The target is a Gp49-like protein of the PF05973 family from Bacteroidales, possibly a single domain of it. The site spans helices, strands and connecting loops, and mixes aromatic and aliphatic side chains with many acidic ones. Every structure and binding outcome here comes from computational prediction of the complex, and nothing has been measured.

The target sequence is MDEQIREIFYSEDYESFYSMLNVRQQEKYDYVEHIIKTQRIVNSKFIKKIEGSEFYEARISVGSDEYRTIVFAINASNFVDCSQVLFLNSFLKKDKKQYKKEVRKAEKLIEKYLED

The starting binder, a 66-residue minibinder, is QDDDPDWDPEQREAYRRWKRLRDSGLLEQYMRQPDVLSPEEMRRILDEAAESVRRVRRFLRYLRGR

The predicted pose of the binder on its target:
Amino acid sequence: MDEQIREIFYSEDYESFYSMLNVRQQEKYDYVEHIIKTQRIVNSKFIKKIEGSEFYEARISVGSDEYRTIVFAINASNFVDCSQVLFLNSFLKKDKKQYKKEVRKAEKLIEKYLED
Amino acid sequence: QDDDPDWDPEQREAYRRWKRLRDSGLLEQYMRQPDVLSPEEMRRILDEAAESVRRVRRFLRYLRGR
């Protein structure tokens, strides 16, 4: 029986994207979410640090489509020690230009949460 | 169906097991229960993790300076 070791908090942007996914896509998202909630060391197929940033990417494969979620580790400087994570935005990965735009969007989202 | 070409048989079986447990309805931890926070609640959570907040703010200032 898998014990939950991480709490996931969701931005409105993430939930908006998730709600537009079909059932097959949502099942894969749910599985990756489960992996993040329950595994101390998460395989790099599911979570990776985004170099040069304070964010991680959650990786969701649906057939040949690769989705990404930008994740912030709230209460630790590394993912292994973290027990609270924030899901910021999510997208279908297309190219590096789009990816950079999505990371910038995540920066703006967390900045807004911090500015009040 | 497991359609991720990079998954090995063990990973595929783990996914199938999780899906069976979720679909059974017996184990609440396998069901999605999103905790979508208002901006105020999110700020409170982030304020409690002040070191992480300072780290992010320092990083954002660095990006602006380049």
């Amino acid at each position: 029986m898998d014990e939950q070791i991480r709490e996931i908090f969701y931005s409105e942007d993430y939930e908006s994207f998730y709600s537009m996914l079909n059932v097959r896509q949502q099942e894969k998202y749910d599985y990756v979410e489960h992996i993040i909630k329950t595994q101390r060391i998460v395989n790099s197929k599911f979570i990776k640090k985004i170099e040069g940033s304070e964010f991680y990417e959650a990786r969701i494969s649906v057939g040949s489509d690769e989705y990404r979620t930008i994740v912030f580790a709230i209460n630790a400087s590394n993912f292994v020690d973290c027990s609270q994570v924030l899901f910021l935005n999510s997208f279908l990965k297309k190219d590096k230009k789009q990816y950079k735009k999505e990371v910038r969007k995540a920066e703006k989202l967390i900045e807004k949460y911090l500015e009040d | 169906q497991d359609d991720d070409p990079d998954w090995d048989p063990e990973q595929r079986e783990a996914y199938r097991r999780w899906k069976r447990l979720r679909d059974s309805g017996l184990l609440e931890q396998y069901m999605r229960q999103p905790d979508v926070l208002s901006p105020e609640e999110m700020r409170r959570i982030l304020d409690e993790a002040a070191e992480s907040v300072r780290r992010v703010r320092r990083f954002l200032r660095y990006l602006r300076g380049r």

The binder's first helix lies against the target helix bearing E27, D30, Y31 and H34. Its middle loop runs past target F9 and Y10, and its second helix covers target F72, I74, Y113 and L114. Each mutant is built on the best design so far, the incumbent, and compared with it.

We examine binding for the K19->N mutant, and the predicted result is a loss relative to the incumbent. Binder K19 forms a salt bridge with target E27. Asparagine is shorter and uncharged, so the loss of that pairing is a plausible cause, although the mutant cannot be placed on the target reliably enough to check. The starting design stays.

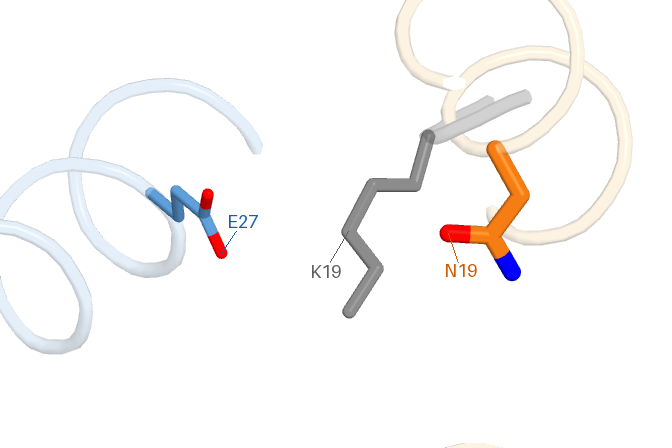
Binder substitution K19->N beside target E27, with the old side chain gray, the new one orange and target residues blue, as in all the close-ups. Only one of the repeated predictions is pictured each time, with dashes for its possible hydrogen bonds; only those that persist from model to model count as bonds in the text.

If you make A14->D and E28->P in this binder, predicted binding goes up. Binder A14 only grazes target Y31, whereas aspartate can accept a hydrogen bond from the tyrosine hydroxyl. Binder Q11 now bonds to Y31 too, while position 28 has no lasting target contact before or after. The new bonds may explain the gain, but proline could also help by stiffening its loop. Both substitutions are carried forward.

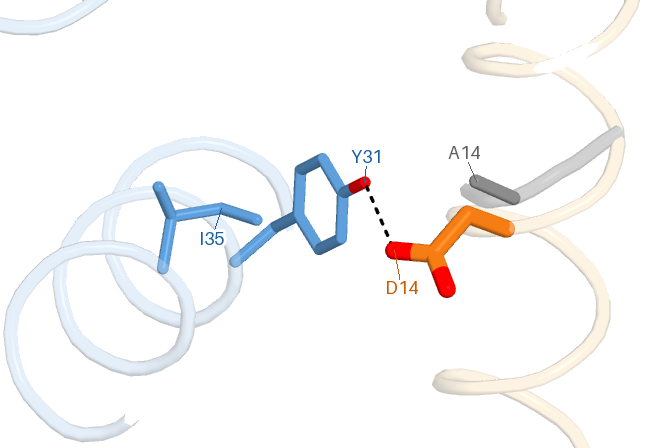
Binder A14->D with target Y31 and I35.

Once Q11->L, D14->A and Y30->F are introduced, the binder is predicted to become much weaker. Each removes a hydrogen-bonding group: binder Q11 and D14 bond to target Y31, and binder Y30 to target D2. No dependable complex emerges. The combined loss of polar contacts may be responsible, but we cannot single one out, and the mutant is dropped.

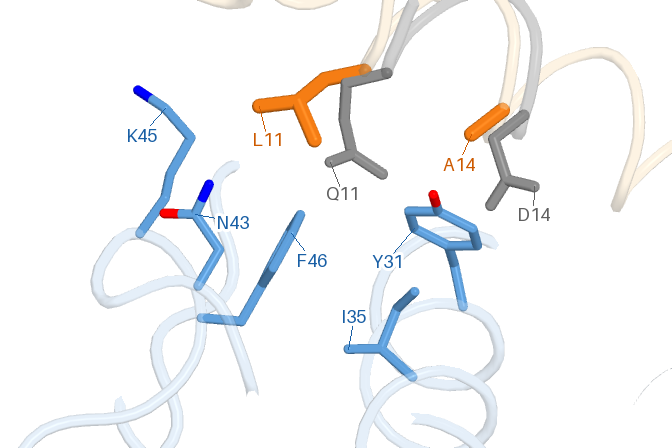
Binder Q11->L and D14->A with target Y31, I35, N43, K45 and F46.

With R32->L and P39->W on the binder, predicted binding is far down against the incumbent. Binder R32 forms salt bridges with target E15, D30 and E33 and lies against target Y18. Leucine offers that acidic cluster no charge, while tryptophan adds considerable bulk where binder P39 meets target Y113. Either could be harmful, and the mutant's placement is uncertain. Neither is kept.

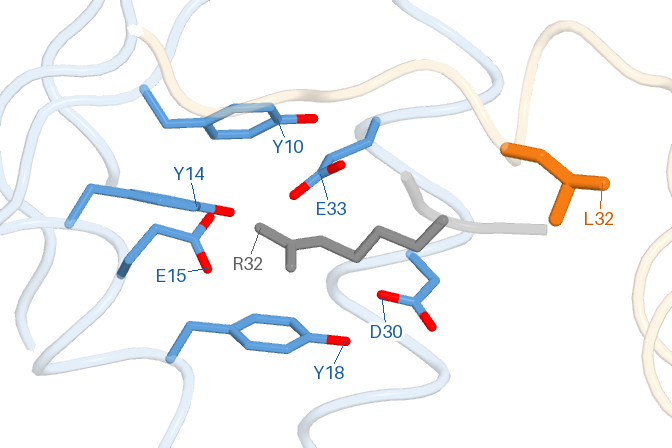
Binder R32->L, laid onto the earlier design's pose, with target Y10, Y14, E15, Y18, D30 and E33.

The outcome of L37->P is a predicted gain in binding. Both side chains rest against target F9, so the differences lie elsewhere: binder V36 now meets target Y10, binder L27 meets target M1 and binder R55 meets target S77, while binder P39 leaves target Y113. Proline restricts the backbone and may hold the loop in a shape that suits the target strand. This mutant becomes the incumbent.

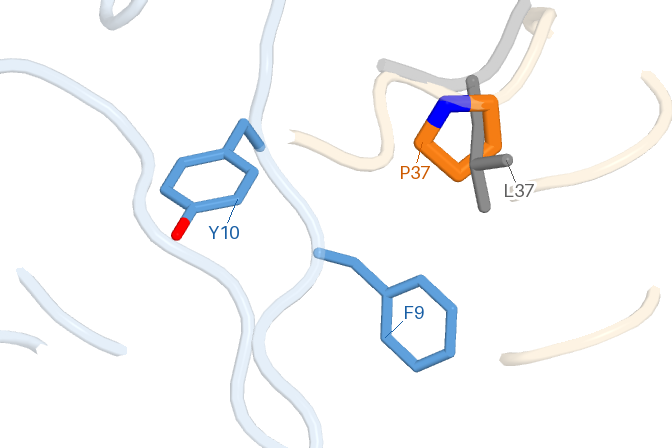
Binder L37->P with target F9 and Y10.

Pairing A49->G with V56->T is favorable for predicted binding. Glycine keeps only a trace of alanine's contact with target I74 and N75, and threonine gives up valine's packing against target F72, I110 and L114. Binder V53 newly settles against target N75 and A76, suggesting that the helix shifts, but other contacts are lost and the gain is not clearly explained. Both substitutions are retained.

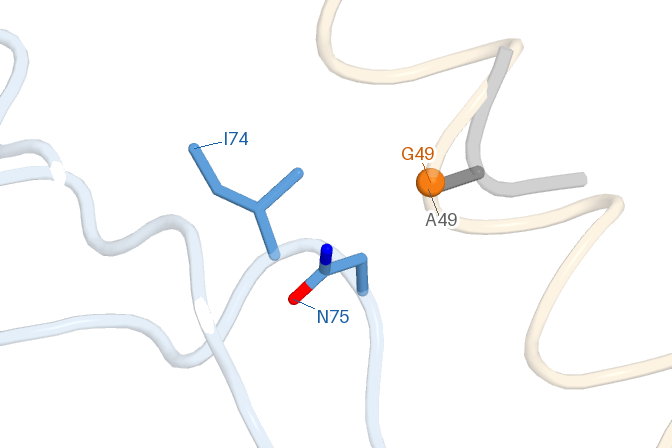
Binder A49->G with target I74 and N75.

For the K19->E and P37->M mutant, the computed result is a loss of binding relative to the incumbent. Glutamate puts a negative charge beside target E27, where lysine offers a positive one. Methionine still reaches target F9, but binder V36 loses target Y10. Repulsion and a looser loop are both reasonable suspects, and the incumbent stands.

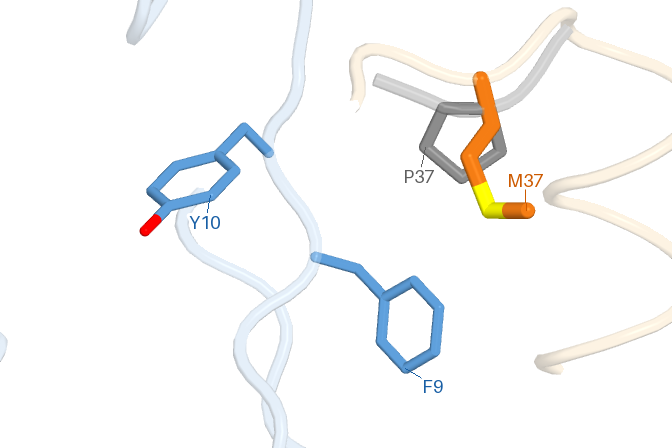
Binder P37->M with target F9 and Y10.

If you make D6->E, Y15->N and D35->K, predicted binding falls sharply. Position 6 loses its backbone hydrogen bond to target K45. Asparagine at 15 still touches target Y31, but lacks the tyrosine's packing on target K28 and hydrogen bond to target E27. Lysine at 35 turns a like-charge encounter with target E7 into a salt bridge, yet an attractive new pair evidently does not guarantee a better interface. All three are discarded.

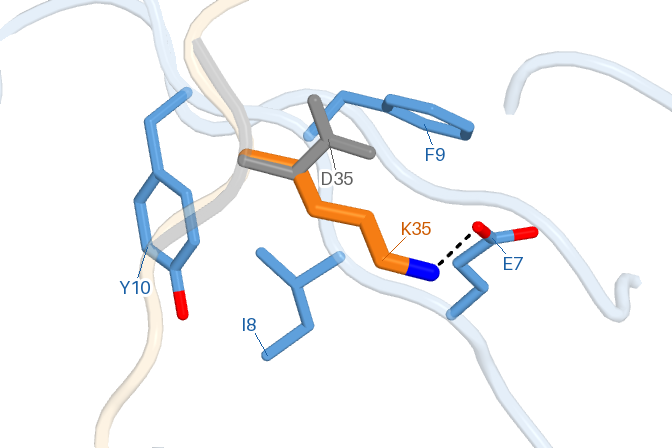
Binder D35->K with target E7, I8, F9 and Y10.

Once D35->N is introduced, the binder is predicted to be neither tighter nor weaker. Asparagine replaces the like-charge encounter with target E7 by a hydrogen bond, keeping the packing on target F9 and the backbone-to-backbone bond with target Y10. That repulsion therefore seems to cost little, perhaps because water screens it. The incumbent keeps D35.

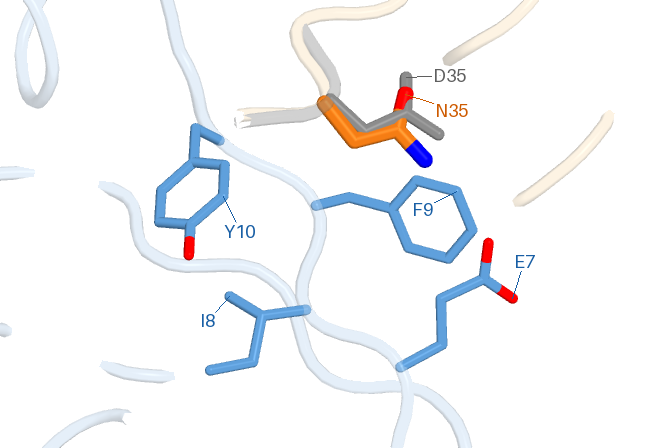
Binder D35->N with target E7, I8, F9 and Y10.

With Q11->M and L46->S, predicted binding is far below the incumbent's, and no trustworthy binding arrangement is found. Binder L46 sits among target F72, I74, Y113 and L114, a hydrophobic patch that a small, polar serine would cover poorly. Methionine also lacks the amide with which binder Q11 bonds to target Y31. Serine is the likelier culprit, though it is not tested alone. Neither is carried forward.

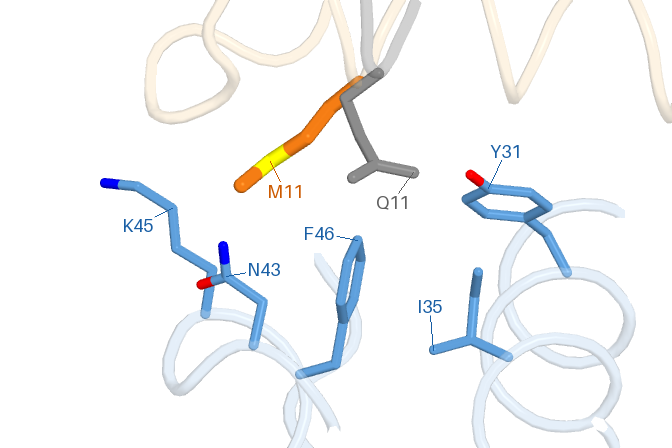
Binder Q11->M with target Y31, I35, N43, K45 and F46.

The outcome of R43->V with L46->Y is a large predicted loss of binding, again without a reliable complex. Binder R43 lies against target L114 and hydrogen-bonds to its backbone, which a valine side chain cannot do. Tyrosine at 46 brings a rigid ring and a hydroxyl to the patch that leucine occupies, so it may simply not fit. The incumbent stays.

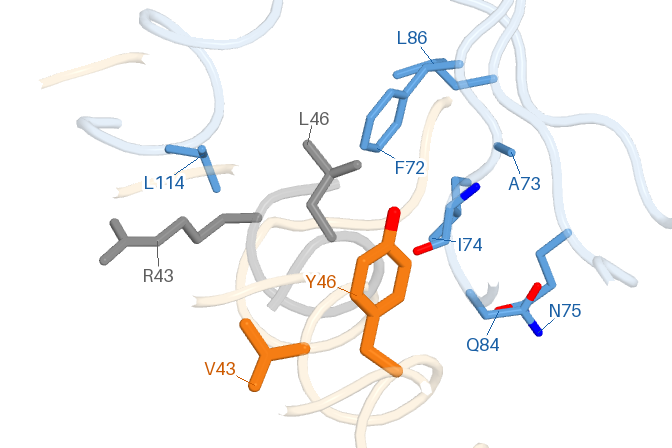
Binder L46->Y and R43->V, laid onto the earlier design's pose, with target F72, A73, I74, N75, Q84, L86 and L114.

Combining P37->A and R43->M is strongly unfavorable in the prediction. Alanine loses target F9 and only brushes target Y10, which binder V36 also leaves. Methionine rests on target D116 without arginine's hydrogen bond to the backbone of target L114. The loop and the second helix each lose a hold, so either substitution could contribute, and both are dropped.

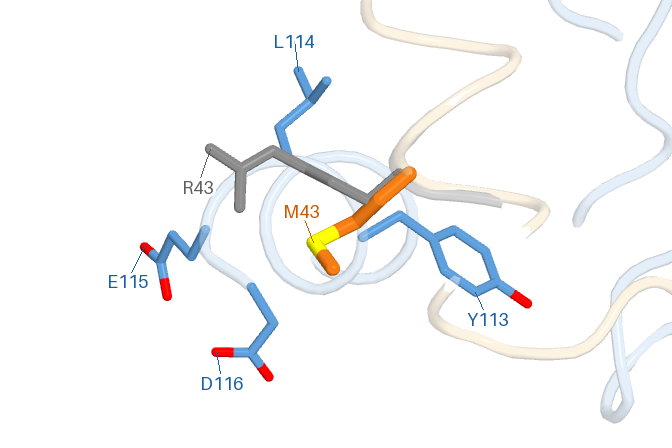
Binder R43->M with target Y113, L114, E115 and D116.

Binding of the W18->Y, R22->Q and L46->P mutant is computed to be far weaker than the incumbent's, and its position on the target is unresolved. Binder W18 spreads across target E27, D30, Y31 and H34, and tyrosine is smaller. Glutamine cannot reproduce the salt bridge from binder R22 to target E27. Proline removes the leucine from its hydrophobic patch and probably distorts the second helix. The blame cannot be divided, and none is kept.

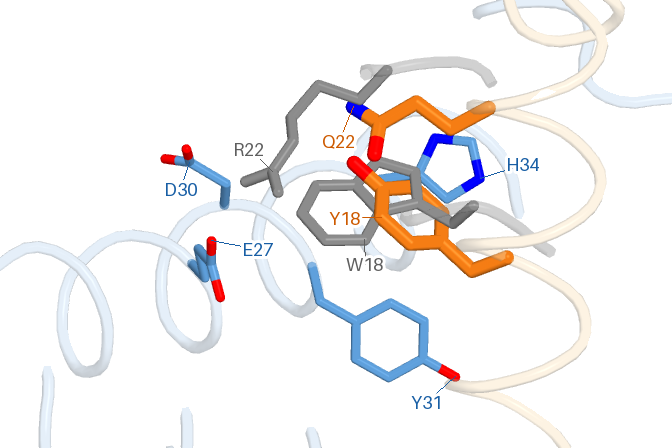
Binder W18->Y and R22->Q with target E27, D30, Y31 and H34.

If you make Q11->I, S52->E and Y62->R, predicted binding rises. Isoleucine keeps the packing on target F46 without glutamine's hydrogen bond to target Y31, so that bond is dispensable here. Glutamate lies against target N75, which the shorter serine scarcely reaches, and position 62 has no persistent target contact either way. Better packing at 11 or 52 may account for the gain, but neither is isolated. All three enter the incumbent.

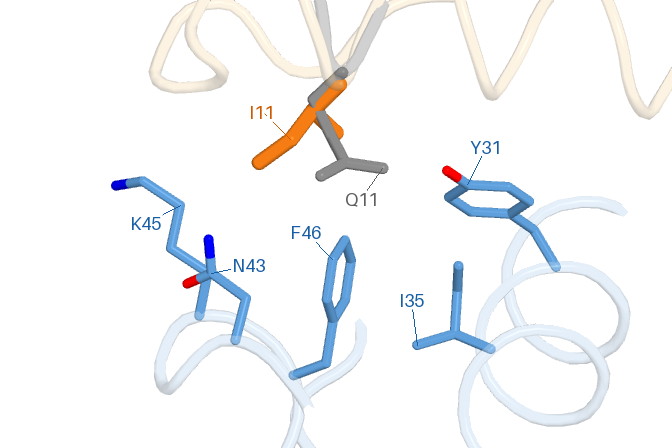
Binder Q11->I with target Y31, I35, N43, K45 and F46.

Once W18->N is introduced, the binder is predicted to become much weaker. Tryptophan's broad contact with target E27, D30, Y31 and H34 shrinks to a glancing touch on H34, and binder Y30 loses its bond to the backbone of target D2. This substitution is made alone, so we can assign the loss to position 18, most likely to the surface that the large ring covers. W18 stays.

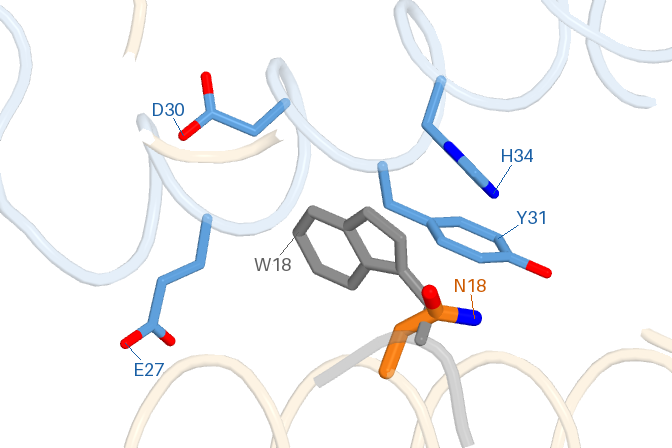
Binder W18->N with target E27, D30, Y31 and H34.

With D14->N, R22->K and M42->F, predicted binding is far down against the incumbent. Asparagine loses the hydrogen bond to target Y31, and lysine, although still positive, loses the salt bridge to target E27. Phenylalanine keeps methionine's contacts with target L86 and Y113 and adds target S11, but binder R43 leaves target L114. Chemically similar replacements need not preserve an interaction's geometry. The mutant is set aside.

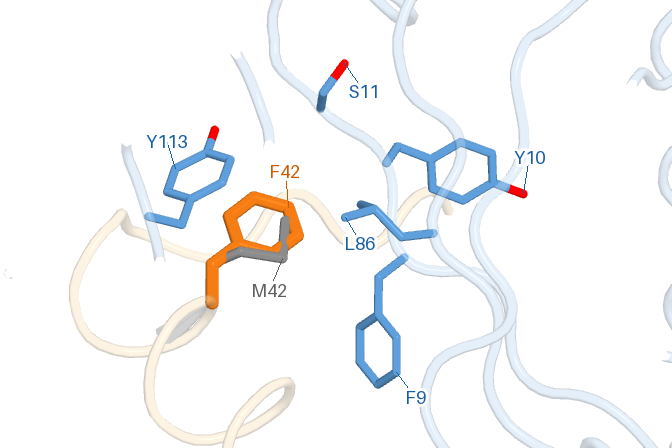
Binder M42->F with target F9, Y10, S11, L86 and Y113.

The outcome of Y30->G with D35->N is a predicted loss of binding. Glycine gives up the tyrosine's hydrogen bonds to target D2 and its packing on target D2 and H34. Asparagine preserves the contacts with target F9 and Y10. Since D35->N alone makes little difference in an earlier incumbent, the missing tyrosine is the probable cause. Neither substitution is adopted.

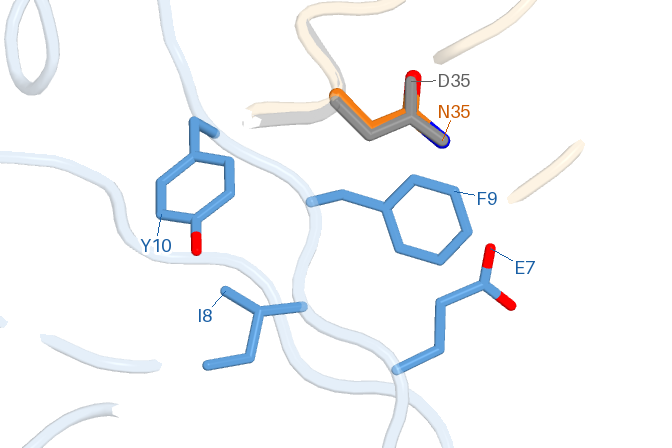
Binder D35->N with target E7, I8, F9 and Y10.

D4->P has essentially no effect on predicted binding. Binder D4 hydrogen-bonds to target S61 but sits near the like charge of target E66. Proline sheds both interactions and simply rests against S61. The changes may cancel, or this end of the binder may contribute little. The incumbent is unchanged.

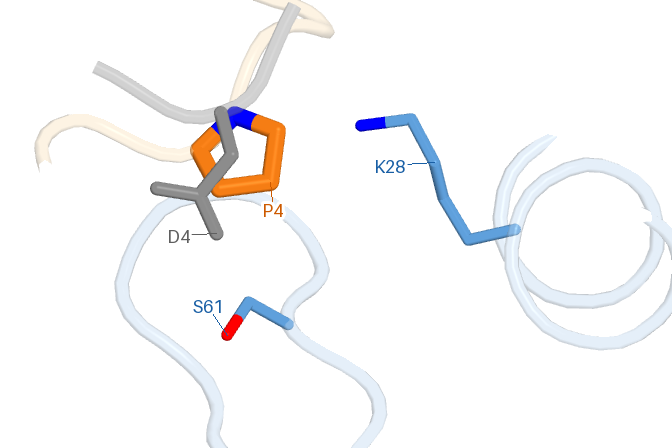
Binder D4->P with target K28 and S61.

The best design overall carries Q11->I, A14->D, E28->P, L37->P, A49->G, S52->E, V56->T and Y62->R. It is predicted to bind far better than the starting design, with a confidently modelled interface.

Its sequence is QDDDPDWDPEIREDYRRWKRLRDSGLLPQYMRQPDVPSPEEMRRILDEGAEEVRRTRRFLRRLRGR

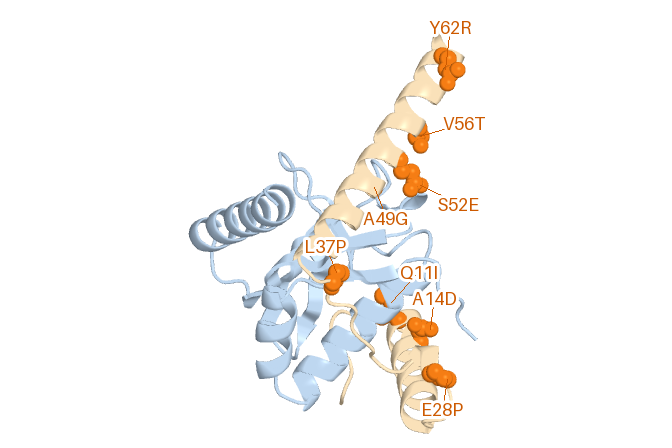
The whole final complex, with the target pale blue, the binder pale orange and side chains that differ from the start as orange spheres.

What does this target want from a binder? On the first helix, the predictions favor a large aromatic at 18, where tryptophan covers target E27, D30, Y31 and H34, and a positive charge at 19 facing target E27. Single substitutions support both. Evidence from combined substitutions also favors tyrosine at 15, arginine at 22 and aspartate at 14 to bond with target Y31, with isoleucine suitable at 11 against target F46.

In the binder's loop, the predictions favor proline at 37 against target F9 and, less directly, tyrosine at 30 beside target D2 and H34 and arginine at 32 facing the acidic cluster. Position 35 pairs with the backbone of target Y10 and accepts aspartate or asparagine. On the second helix, they favor leucine at 46 in the hydrophobic patch, with methionine at 42 and arginine at 43, though these are only ever changed alongside other positions.

The predictions argue against shrinking binder W18, removing or reversing the positive charges facing target E27, and putting serine, tyrosine or proline at 46. They show little reward for merely relieving the like charges at binder positions 4 and 35.